# Reshaping a minibinder against Trifolium cytochrome P450

The target was cytochrome P450 from Trifolium.

Target sequence: MKILSWNIRGLGGLEKRKAVSRLVGDKHPFILCLQETKMQVCDASLCSAIWGCSSYDFSYLSSVGASGGLLTIWDSSEVEVWASTSREHVLWCHGRFIKSGEHFYLANVYAPCDLCAK

Starting binder: DKEIDEFIAELMEQIREMPDKLSDKQAEKLPKKLYKILKKAPGFVIHLTKSGRVIINYSNEKEIEE

All structures and binding effects described here were predicted computationally rather than measured.

## The strand pairing and its flanks

Round 1 changed the binder's Asp24 to Glu, Asn57 to Ala and Glu61 to Leu. Predicted binding was essentially unchanged. Leu61 gained a backbone hydrogen bond with target Ser5 and rested against target Leu23, without evident net benefit. Positions 24 and 57 made little or no contact. The starting binder remained the working design.

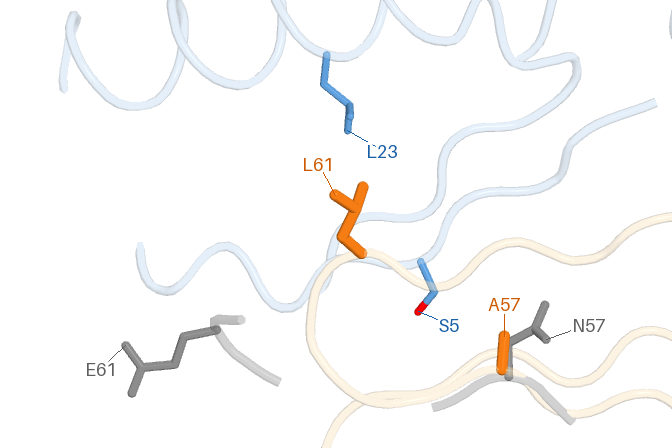
Glu61 to Leu and Asn57 to Ala near target Ser5 and Leu23, with old side chains gray, new ones orange and target residues blue. Only one of the repeated predictions is pictured each time, with dashes for its possible hydrogen bonds; the text counts only contacts that most of the models share.

In round 2, Gln14 to Met, Thr49 to Lys and Glu65 to Asn weakened the modelled interaction. Gln14 had hydrogen-bonded to target Trp92, and Thr49 to target Glu102. Their replacements touched the same partners without those bonds, a loss that extra packing against target Val90 apparently could not offset.

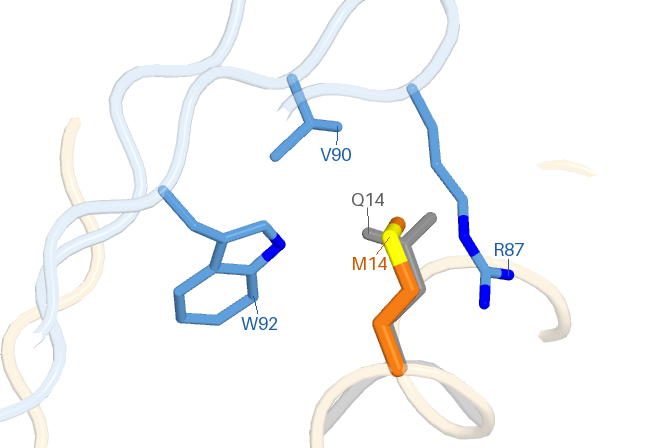
Gln14 to Met beside target Arg87, Val90 and Trp92.

Round 3 combined Ile4 to Leu, Gly43 to Ala and Asn57 to Leu, and ranked about level with the working design. Leu4 kept the contact with target Leu115, Ala43 reached target Asn7 and Gln35, and Leu57 met target Ile3. The added packing brought no clear gain and was not kept.

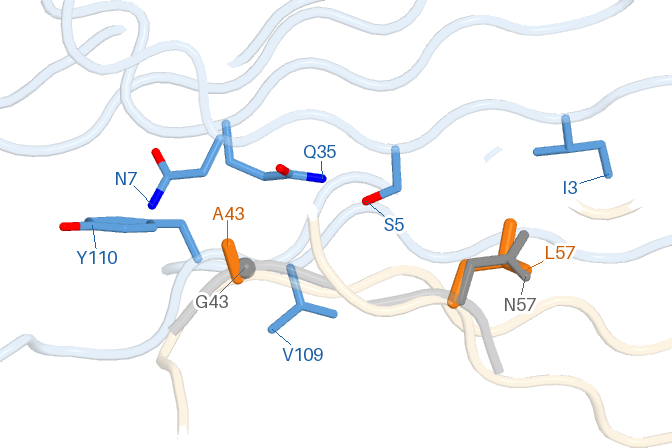
Gly43 to Ala and Asn57 to Leu with target Ile3, Asn7 and Gln35.

Round 4, with Glu3 to Tyr, Gly43 to Asn and Glu66 to Gln, was predicted to impair binding. Tyr3 removed a like-charge pairing with target Asp114, and Asn43 hydrogen-bonded to target Gln35. Both looked favorable, so the contacts explained little, although binder Val45 lost touch with target Ser5.

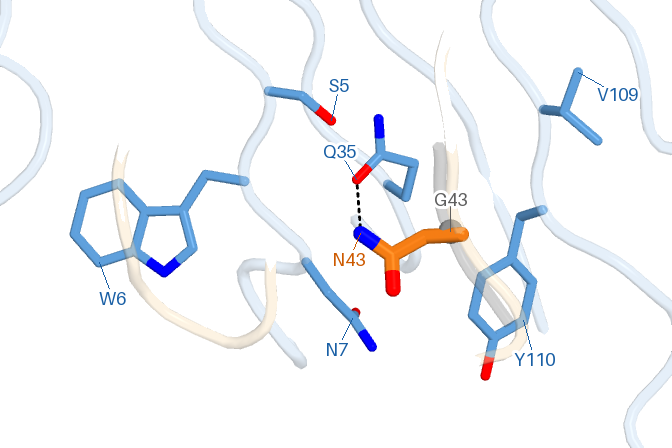
Gly43 to Asn among target Asn7, Gln35 and Tyr110.

Phe44 to Trp, Glu61 to Gln and Glu65 to Lys ranked lower in round 5. Trp44 retained both the backbone bond and the packing with target Val109, while Gln61 gained contact with target Ser5 and Leu23. These contacts left the decline unexplained.

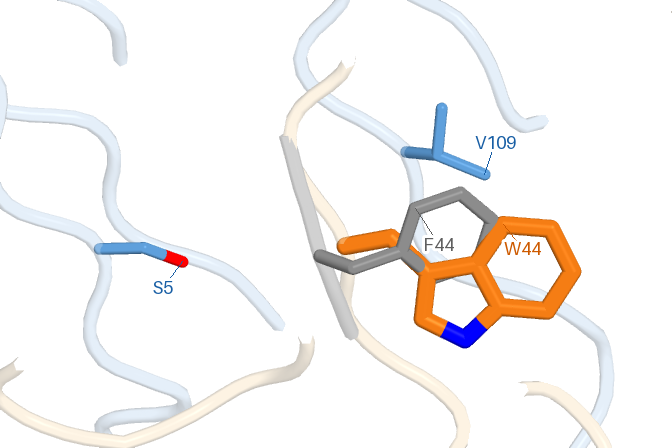
Phe44 to Trp beside target Ser5 and Val109.

Round 6 introduced Met18 to Ser, Val45 to Thr and His47 to Leu, leaving predicted binding about the same and the working design in place. Leu47 took over contact with target Leu106 from position 45. Ser18 hydrogen-bonded to target Tyr105 but gave up methionine's packing against target Trp92, so gains and losses may have cancelled.

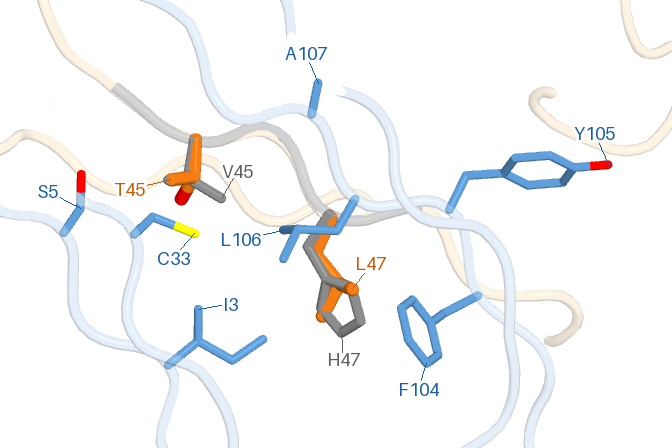
Val45 to Thr and His47 to Leu facing target Ile3, Cys33, Phe104 and Leu106.

## The face of the first helix

Round 7 changed Phe7 to Tyr, Ala41 to Phe and Asn60 to Gln, and ranked far lower. Phe7 had nestled among target His89, Val109, Ala111, Pro112 and Leu115. The variant could not be placed reliably on the target, so its contacts offered no explanation.

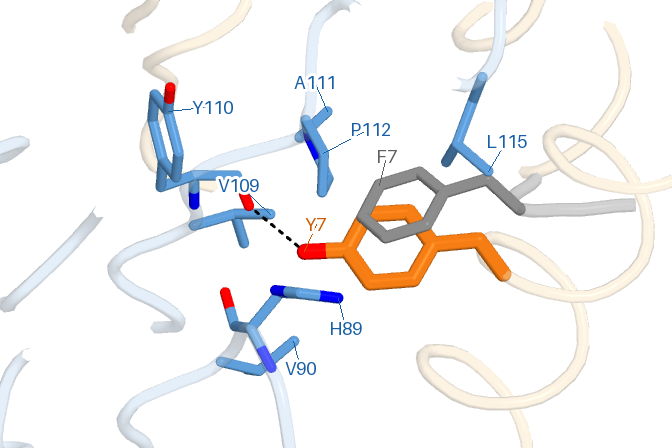
Phe7 to Tyr with target His89, Val109, Pro112 and Leu115.

With Glu3 to Asp, Gln14 to Lys and Ile15 to Leu in round 8, the modelled interaction became much weaker. Position 14 lost its hydrogen bond to target Trp92, and binder Glu17 lost its salt bridge to target Arg87. A positive lysine near that arginine may have disturbed the patch.

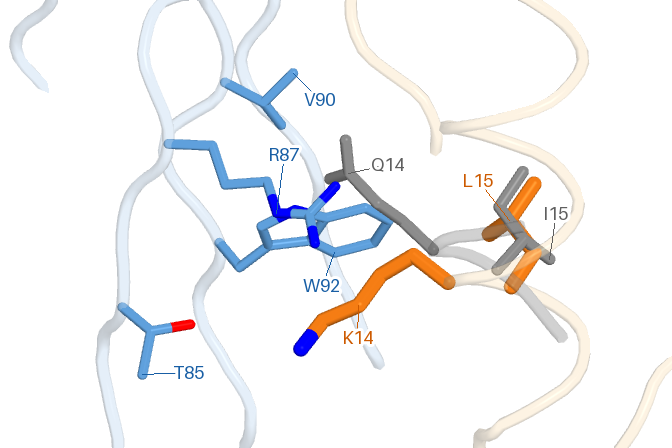
Gln14 to Lys and Ile15 to Leu near target Arg87 and Trp92.

## The first strand and the loops

Round 9 made the changes Val45 to Thr, His47 to Leu and Asn60 to Pro. Predicted binding improved, and this became the working design. Leu47 kept histidine's contacts with target Ile3, Phe97 and Phe104 and added Leu106, plausibly suiting this nonpolar patch better. Thr45 still touched target Cys33, while Pro60 had no consistent partner. Round 6 shared the two strand changes, so the difference lay in adding Pro60, keeping Met18, or both.

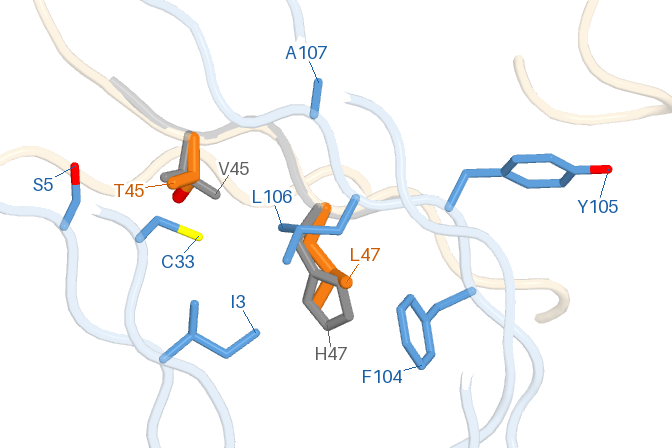
Val45 to Thr and His47 to Leu with target Ile3, Cys33, Phe104 and Leu106.

In round 10, Thr49 to Lys, Lys50 to Ser and Glu66 to Val strengthened the modelled interaction, and all were carried forward. Lys49 formed a salt bridge with target Glu102, Ser50 added a hydrogen bond to the backbone of target His103, and Val66 stayed clear. Lys49 had formed no such bridge in round 2, suggesting that its value depended on its surroundings.

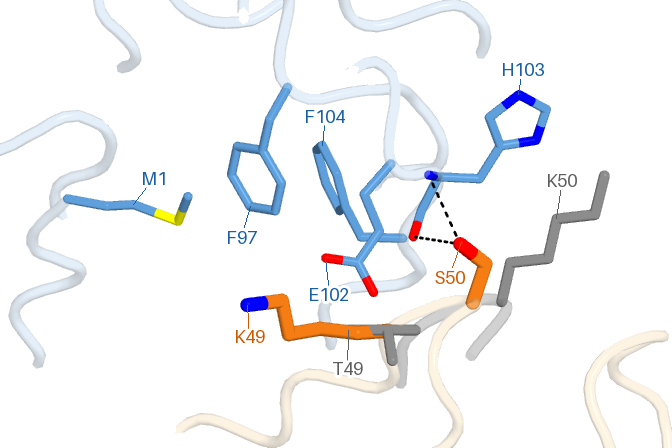
Thr49 to Lys and Lys50 to Ser beside target Glu102 and His103.

Round 11 repeated Asp24 to Glu, Asn57 to Ala and Glu61 to Leu. Predicted binding was reduced. By now, the working design's Glu61 formed a salt bridge with target Lys27, its Asn57 a backbone hydrogen bond with target Ser5, and its Pro60 a contact with target Leu23. All disappeared, which may explain why changes tolerated in round 1 had become costly.

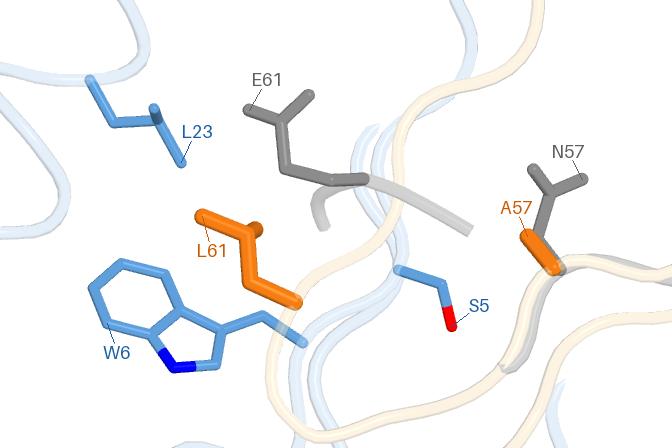
Glu61 to Leu and Asn57 to Ala near target Ser5, Trp6 and Leu23.

Pro31 to Val, Phe44 to Leu and Glu61 to Leu ranked much lower in round 12. Leu44 preserved the contacts with target Val109, and position 31 lay off the interface. Leu61 traded the bridge to target Lys27 for packing against target Trp6 and Leu23, probably contributing to the drop.

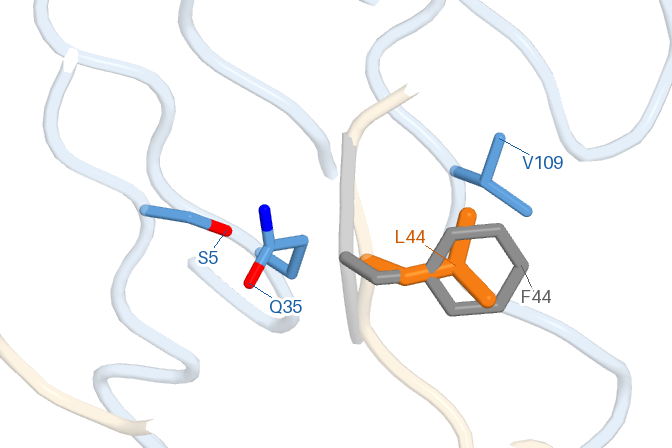
Phe44 to Leu with target Ser5, Gln35 and Val109.

Round 13, with Tyr35 to Arg, Glu61 to Leu and Ile64 to Leu, was predicted to impair binding greatly. Leu64 gained contact with target Ile3, and binder Glu63 took over the bridge to target Lys27. However, Asn57 lost its bond to target Ser5 and Pro60 left target Leu23. Arg35 made no lasting contact, though it might have affected the binder's fold.

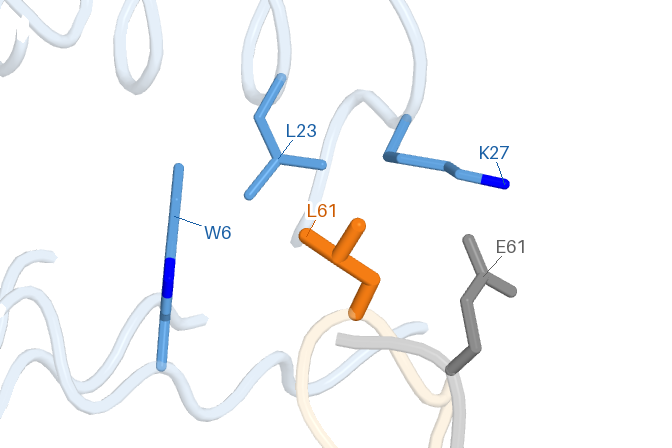
Glu61 to Leu near target Trp6, Leu23 and Lys27.

## Around target Val109

Round 14 tried Phe7 to Tyr, Leu11 to Ile and Leu47 to Ile. The ranking hardly moved, and the working design stayed. Tyr7 hydrogen-bonded to the backbone of target Pro112, but packing against target Val109 loosened and binder Lys49 lost its salt bridge, perhaps an even trade. Tyrosine could therefore be accommodated here, despite round 7.

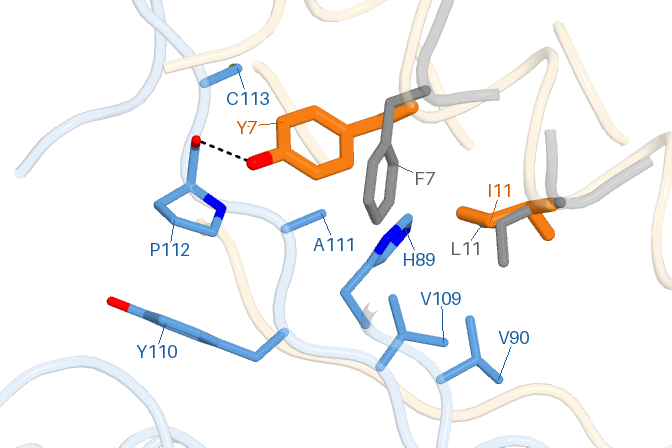
Phe7 to Tyr and Leu11 to Ile among target His89, Val109 and Pro112.

In round 15, Ile4 to Trp, Gln14 to Ser and Phe44 to Glu sharply reduced predicted binding. Glu44 kept the backbone bond to target Val109 but lost the packing, as might be expected of a charged group beside a nonpolar one. Ser14 lacked the hydrogen bond to target Trp92. New contacts from Trp4 to target Ala111 and Leu115 evidently did not compensate.

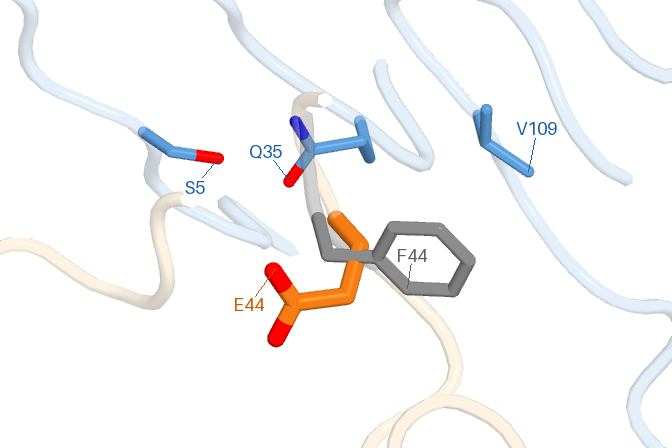
Phe44 to Glu beside target Ser5, Gln35 and Val109.

Round 16 changed Phe7 to Leu, Lys49 to Thr and Pro60 to Asp, and the modelled interaction grew far weaker. The smaller Leu7 no longer reached target Val109 or Ala111, Thr49 replaced the salt bridge to target Glu102 with a hydrogen bond, and Asp60 lost target Leu23. Any of these could have contributed.

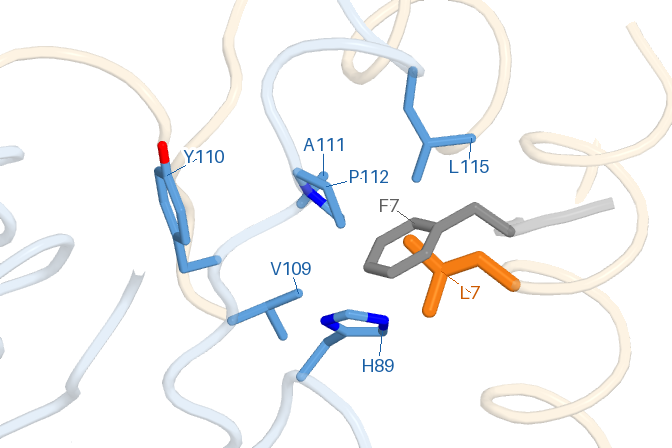
Phe7 to Leu with target His89, Val109 and Ala111.

## The whole interface

The best design came from round 10 and ranked far above the start, with a confidently predicted interface. It carried Val45 to Thr, His47 to Leu, Thr49 to Lys, Lys50 to Ser, Asn60 to Pro and Glu66 to Val.

Final binder: DKEIDEFIAELMEQIREMPDKLSDKQAEKLPKKLYKILKKAPGFTILLKSSGRVIINYSPEKEIEV

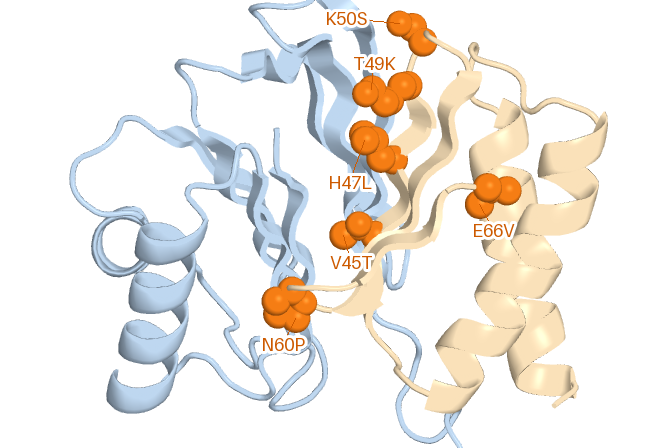
The final complex, with the target pale blue, the binder pale orange and side chains that differ from the start as orange spheres.

Because changes came in groups, preferences at single positions remain inferences. The predictions favored a binder strand whose positions 44, 46 and 48 paired with the backbone of target Val109, Ala107 and Tyr105. Around it, they favored aromatic rings at binder positions 7 and 44 near target Val109, an aliphatic residue at 47 against target Phe104 and Leu106, and nonpolar residues at 15, 18 and 48 against target Trp92.

Among polar contacts, they favored binder Gln14 with target Trp92, binder Ser50 with target His103, and salt bridges from binder Glu17, Lys49 and Glu61 to target Arg87, Glu102 and Lys27, respectively. Binder Pro60 added packing against target Trp6 and Leu23. The predictions argued against replacing binder Gln14 or Phe44, shrinking Phe7, or trading an established salt bridge for more hydrophobic contact.